Client: The target is a DUF664 domain-containing protein from Rhodococcus.

Target sequence: MMVGSFDVGLADERTQLDAFVEEYRSDLEVVLDGLTEEQACRRLVPSATTLLGLVKHVTWMQRVWFEECIGGTSRLELGLVQSPEESFRLDAADTVSTVMESYRVACESARTLVN

Starting minibinder: DDEELQRLLLSALRGTMMLPLMMMIWVNKDDEEVVEEALEMIEEVLKIDNLEDMLALFDRVDKYEDKVLKRRRRRRRRGRRRRRRRRR

Structure prediction before any mutation:
Amino acid sequence: MMVGSFDVGLADERTQLDAFVEEYRSDLEVVLDGLTEEQACRRLVPSATTLLGLVKHVTWMQRVWFEECIGGTSRLELGLVQSPEESFRLDAADTVSTVMESYRVACESARTLVN
Amino acid sequence: DDEELQRLLLSALRGTMMLPLMMMIWVNKDDEEVVEEALEMIEEVLKIDNLEDMLALFDRVDKYEDKVLKRRRRRRRRGRRRRRRRRR
């Protein structure tokens, strides 16, 4: 259990947050590996949530937190949809390849903004 | 099969929630309420091991995230005008 990771001194707080963030970024980067387009878009739960939709959503969410909140560029200027509900919405251009590329770009942008 | 894909979905949901929760802590480190709430939610994310409970937590995290982002946008606007303001 990692309860103590947030109890370390202030000098270590950023390092621990960076490590946790990178761990979860890495987990998501491989989550679609080996999946067909059908599997990535398969409805596995009663809601509209799909694996591909989640990666698209987390891409949007990272851009909101890092590029808008920290970076100061509005969602409108970034060309981002305004709501989390819209960020899940898949269209014909959304494939495993295109969504993962956007995810990687958003991760790299976020890394640049905090370093 | 669906069982394996559901396990992947559980893992993906966990990752999808951990990022904004960590950001809430980092960005709002001087707001004790936000930090405490985000830490409690992180503890729940790490403990939950089934899809139904994780989806319910995801809804709570998403709503709280939106609330925090809206509060921060209001604070930035008020910070630019704070010289004259006194709270009632």

Consultant: All structures and binding effects here are computed, not measured, and may be mistaken.

Client: For the first trial, should I prioritize L5Y+L13F when choosing binders to make?

Consultant: No, deprioritize it; predicted binding falls. Binder L5 lies against target L35, Q39, R42 and L44. Tyrosine adds backbone hydrogen bonds but leaves L35, while binder Q6 loses its hold on target L44. F13 keeps target L54 and adds T49. The larger rings may unsettle the first helix, though neither can be blamed alone. The starting design remains the baseline.

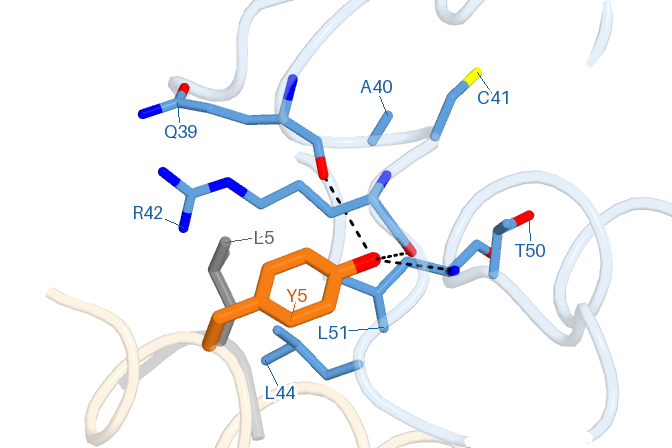
L5Y near target Q39, R42, L44 and L51, with the old side chain gray, the new one orange and target residues blue. Only one of the repeated predictions is pictured each time, with dashes for its possible hydrogen bonds; a bond that most other predictions lack is treated as absent in the text.

Client: Summarise the binding consequence of L9I+F58E.

Consultant: Reduced binding is predicted, so the baseline stays. Binder L9 touches target L44, V45, L51 and L54, whereas isoleucine, branched nearer the backbone, keeps only L44 and L51. E58 still meets target F88, but puts a charge where an aromatic ring was. Either could be costly.

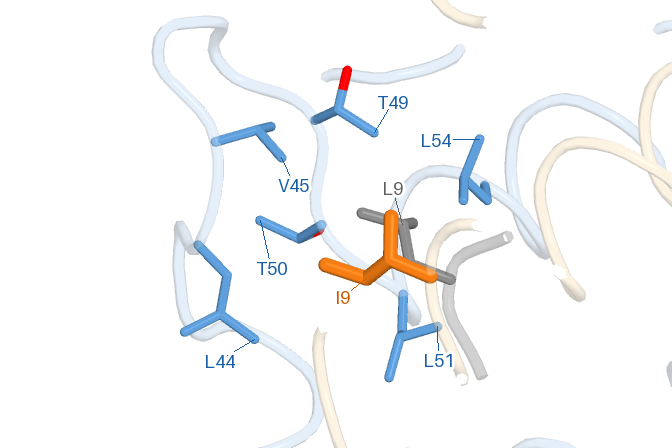
L9I among target L44, V45, L51 and L54.

Client: What's the verdict on D62P?

Consultant: Neutral, with predicted binding unchanged. Binder D62, in the third helix, rests on target P84; proline only grazes P84 and H57. Binder E65 loses its hydrogen bond to target W65, but the first helix gains contact with target R25 and V58, perhaps compensating. The baseline keeps D62.

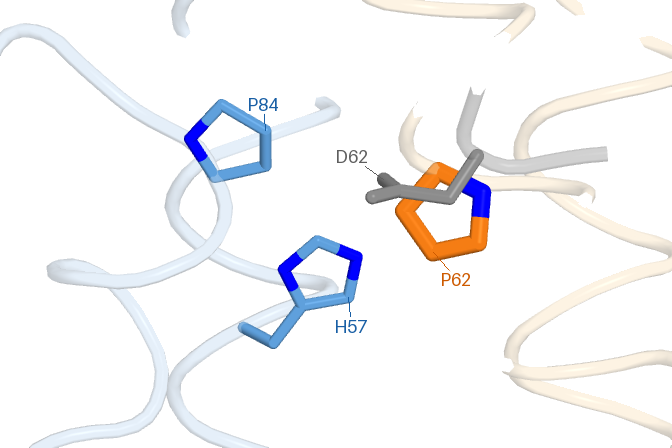
D62P beside target H57 and P84.

Client: Could you check whether F58I gives the target a stronger partner than the baseline?

Consultant: No, an equivalent one in the predictions, so F58 stays. Isoleucine trades the ring's packing against target F88 for light contact with L54, H57 and F88, and binder D62 gains a hydrogen bond to H57. The ring seems dispensable, though this doesn't tell us whether glutamate is tolerated there.

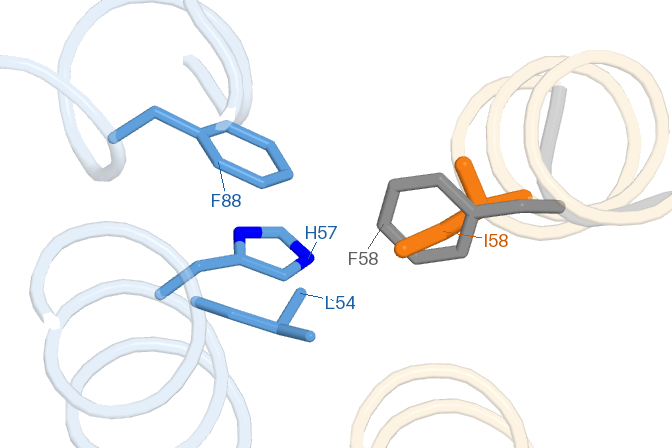
F58I near target L54, H57 and F88.

Client: Rate L39E as a modification to binding.

Consultant: Predicted neutral, and not adopted. Position 39 is in the binder's second helix, where neither leucine nor glutamate makes lasting contact with the target.

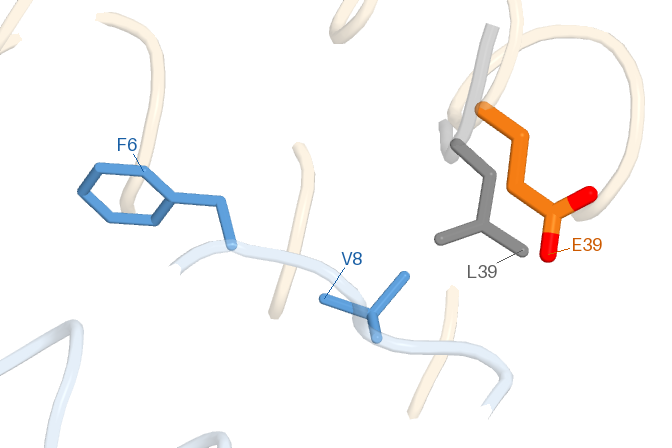
L39E with target F6 and V8.

Client: How is binding affected by L13W+R72K?

Consultant: It isn't really, by prediction. Binder L13 touches target L54, and tryptophan extends to V45 and T49 as well. K72 lies against target C69, as arginine did. Meanwhile binder L55 loses target V45 and binder L5 loses target L35, so the extra bulk may just exchange contacts. The baseline stands.

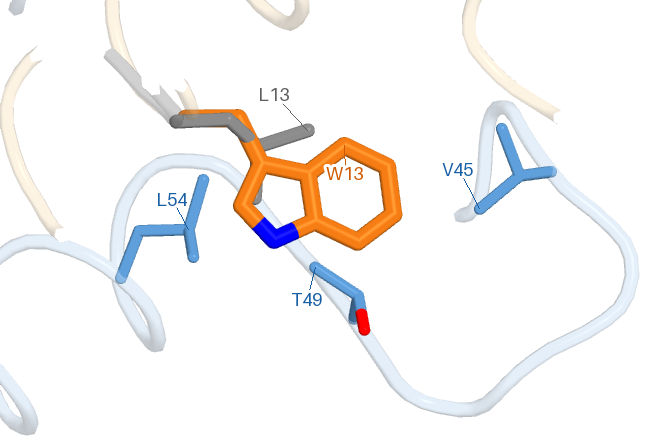
L13W beside target V45, T49 and L54.

Client: Should I prioritize D2Y?

Consultant: No particular reason to; expected binding is unchanged. Binder D2 forms a salt bridge with target R42 and touches L44. Tyrosine gives up the bridge but stays against L44 and hydrogen-bonds to its backbone, plausibly an even trade. D2 stays.

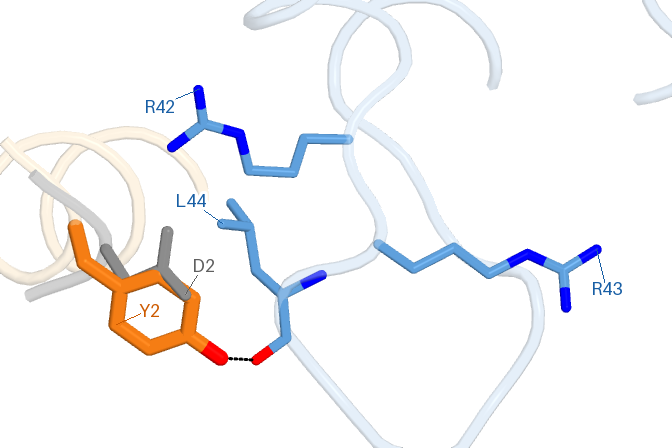
D2Y near target R42 and L44.

Client: Summarise what G15S does to binding.

Consultant: Enhanced binding is predicted. Glycine, midway along the binder's first helix, hardly reaches target Y24 and L28. Serine settles against both and hydrogen-bonds to target D27. It likely fills a small gap while giving the carboxylate a partner, and serine generally suits a helix better than glycine. Binder K29 also gains a salt bridge with target E13. G15S joins the baseline.

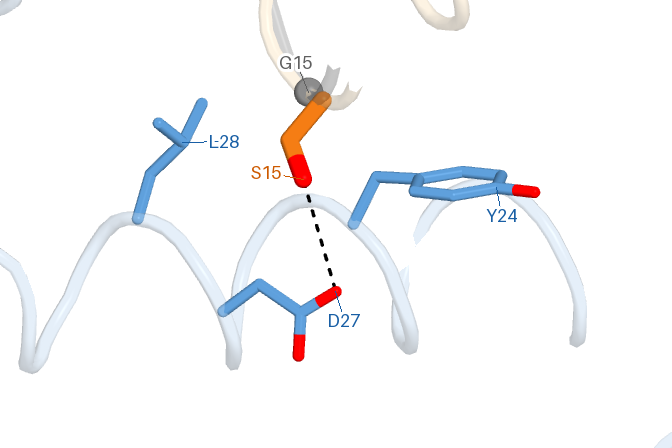
G15S beside target Y24, D27 and L28.

Client: What's the verdict on D1S+E32K?

Consultant: Neutral; modelled binding matches the new baseline, which stays. At the binder's tip, aspartate and serine alike only brush target R42. Position 32 has no persistent target contact with either charge.

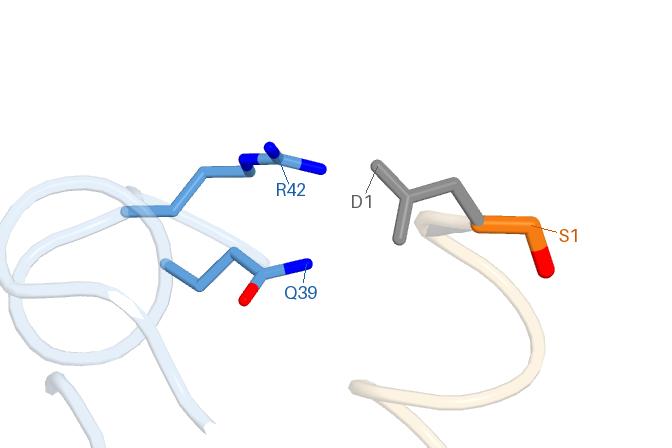
D1S near target Q39 and R42.

Client: Does P20M+D66Q give the target a stronger partner?

Consultant: Yes, a stronger one is predicted. Binder P20 rests on target M61, while methionine lightly touches H57, V58, M61 and W65. Binder D66 has no stable contact, but glutamine reaches target P84. Binder L19 leaves target M61 and gains R25 and V58, and binder M23 picks up M61. Removing proline may relax the helix, and neutral glutamine may sit more comfortably by a nonpolar ring, but the credit can't be divided. Both enter the baseline.

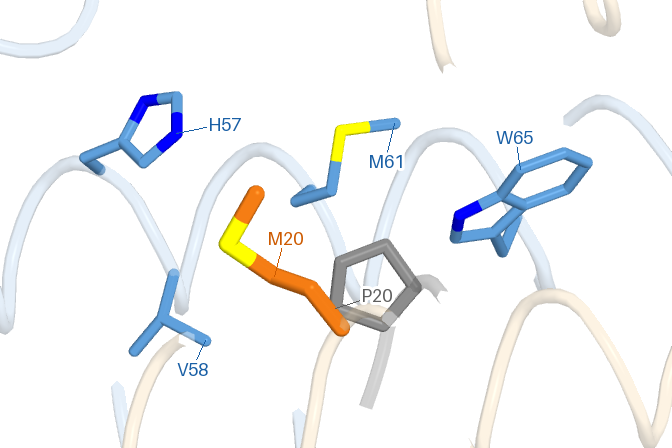
P20M among target H57, V58, M61 and W65.

Client: Rate D2I+T16S.

Consultant: Most likely neutral, going by the predictions. Isoleucine drops the binder's salt bridge to target R42 and scarcely meets L44. Binder T16 touches target L54 and V58; serine, a methyl group smaller, keeps only L54. The contacts don't explain why these losses are tolerated. Neither is kept.

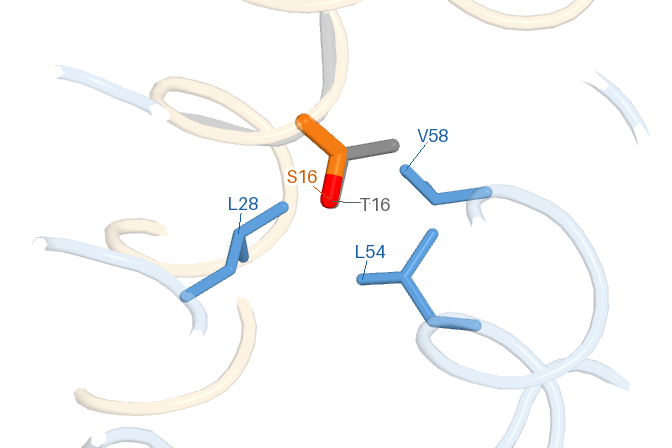
T16S near target L28, L54 and V58.

Client: How is binding affected by L8P+L13I?

Consultant: Not appreciably, in the model. Binder L8 nestles against target V31, L35 and L51, whereas proline just skims L51. I13 keeps leucine's contact with target L54. Binder Q6 loses target L44, but farther along, binder M20 and M22 gain target H57 and Y24, respectively, which may offset that. The baseline is unchanged.

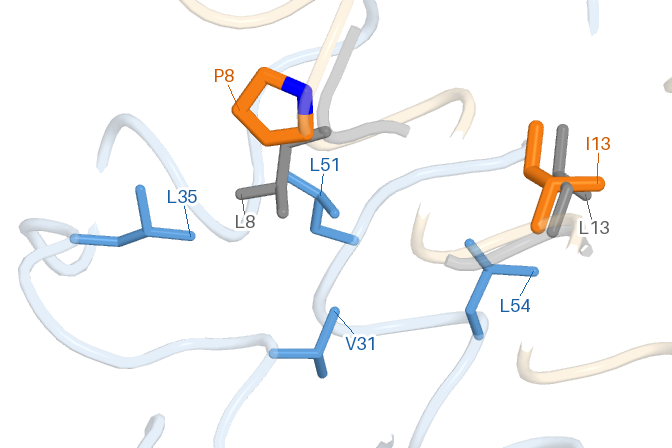
L8P+L13I with target V31, L35, L51 and L54.

Client: Should I prioritize L8R?

Consultant: There's no particular reason; predicted binding holds level, so L8 stays. Arginine's long stem preserves leucine's contacts with target L35 and L51, while its charged end hydrogen-bonds to the backbone of V31 and D33. Binder S15 loses its bond to target D27, possibly cancelling any gain.

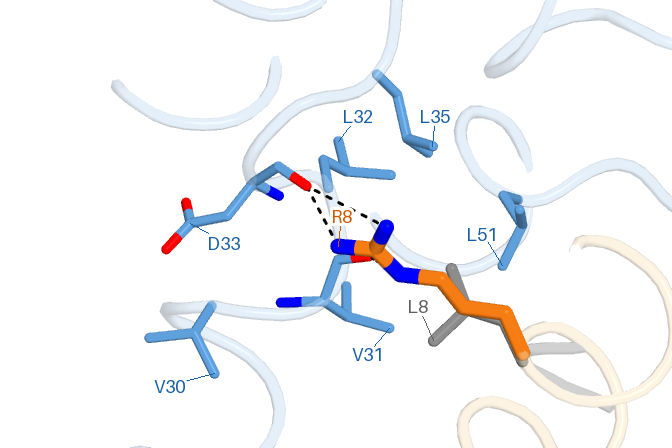
L8R near target V31, D33, L35 and L51.

Client: Summarise the binding consequence of M22H+D62V.

Consultant: Unaltered binding is expected, and neither is adopted. Binder H22 lies against target F20, as methionine did. Binder D62 hydrogen-bonds to target H57 in this baseline; valine can't, and leans on P84 instead, apparently an adequate exchange.

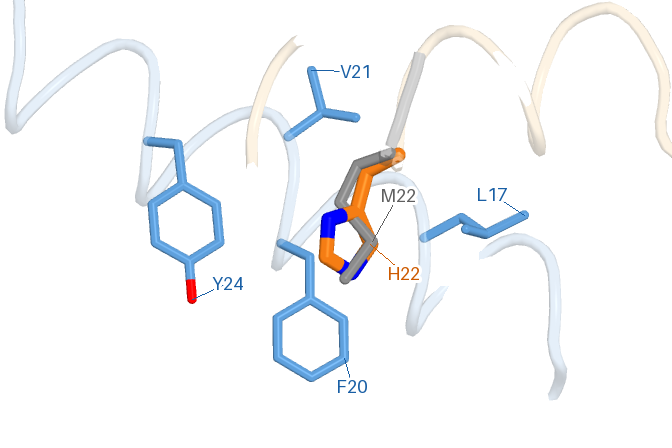
M22H near target L17, F20, V21 and Y24.

Client: What's the verdict on L8R+M22H?

Consultant: Neutral again, with no predicted change. Binder R8 retains leucine's packing against target V31, L35 and L51 and adds backbone bonds to V31 and D33. Binder H22 keeps target F20 and adds Y24. Extra contacts bring no evident benefit here, so the baseline holds.

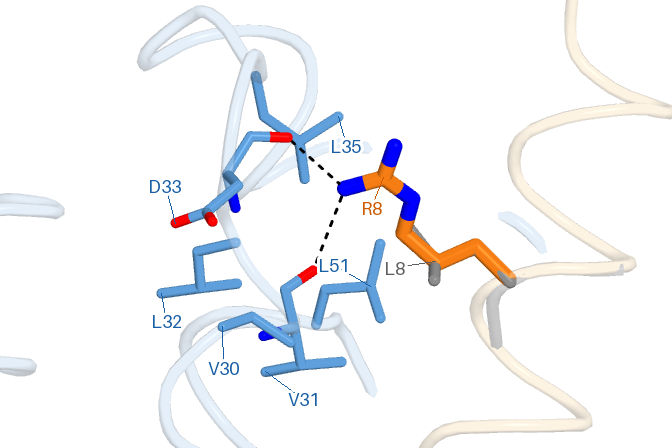
L8R beside target V31, D33, L35 and L51.

Client: Could you check whether I25M makes a stronger partner?

Consultant: No, it's computed to be equivalent and isn't kept. Isoleucine and methionine both lie against target L17, suggesting either nonpolar shape serves, although binder M23 loses target M61.

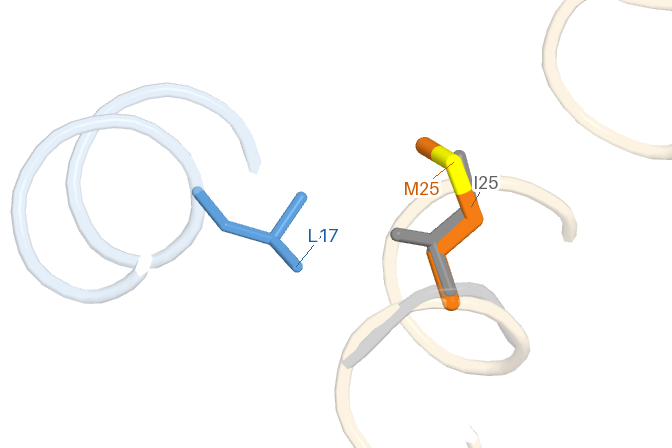
I25M beside target L17.

Client: Which design is best overall?

Consultant: The starting design with G15S+P20M+D66Q. It is predicted to bind better than the original, with a confidently modelled interface.

Final sequence: DDEELQRLLLSALRSTMMLMLMMMIWVNKDDEEVVEEALEMIEEVLKIDNLEDMLALFDRVDKYEQKVLKRRRRRRRRGRRRRRRRRR

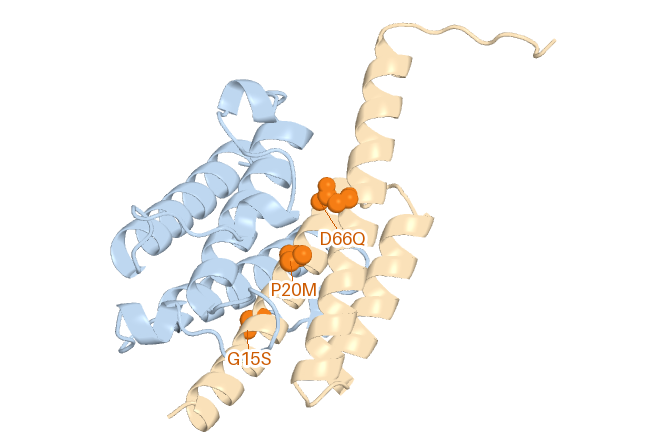
The final complex, with the target pale blue, the binder pale orange and side chains that differ from the start as orange spheres.

Client: So what does this target want from a binder?

Consultant: The predictions favor a long, largely nonpolar helical face. At one end, binder L5, L8, L9 and L13 cover the patch around target L44, V45, L51 and L54. Farther along, binder L19, M23, M24, W26 and V27 cover a surface including target V21, Y24, W65 and F66, though those binder positions go untested. The third helix adds support, with F58 against target F88 and E65 and L69 against target W65.

The clearest preference is serine over glycine at binder position 15, a small hydrogen-bond donor facing target D27. Methionine at 20 and glutamine at 66 are favored as a pair. Positions 2, 8, 13, 22, 25 and 62 accept other side chains without predicted gain, and the salt bridge to target R42 looks optional.

The predictions argue against L5Y+L13F and L9I+F58E. Since position 13 tolerates tryptophan and isoleucine in other combinations, keeping leucine at 5 is the cautious inference, along with leucine at 9 and a nonpolar residue at 58.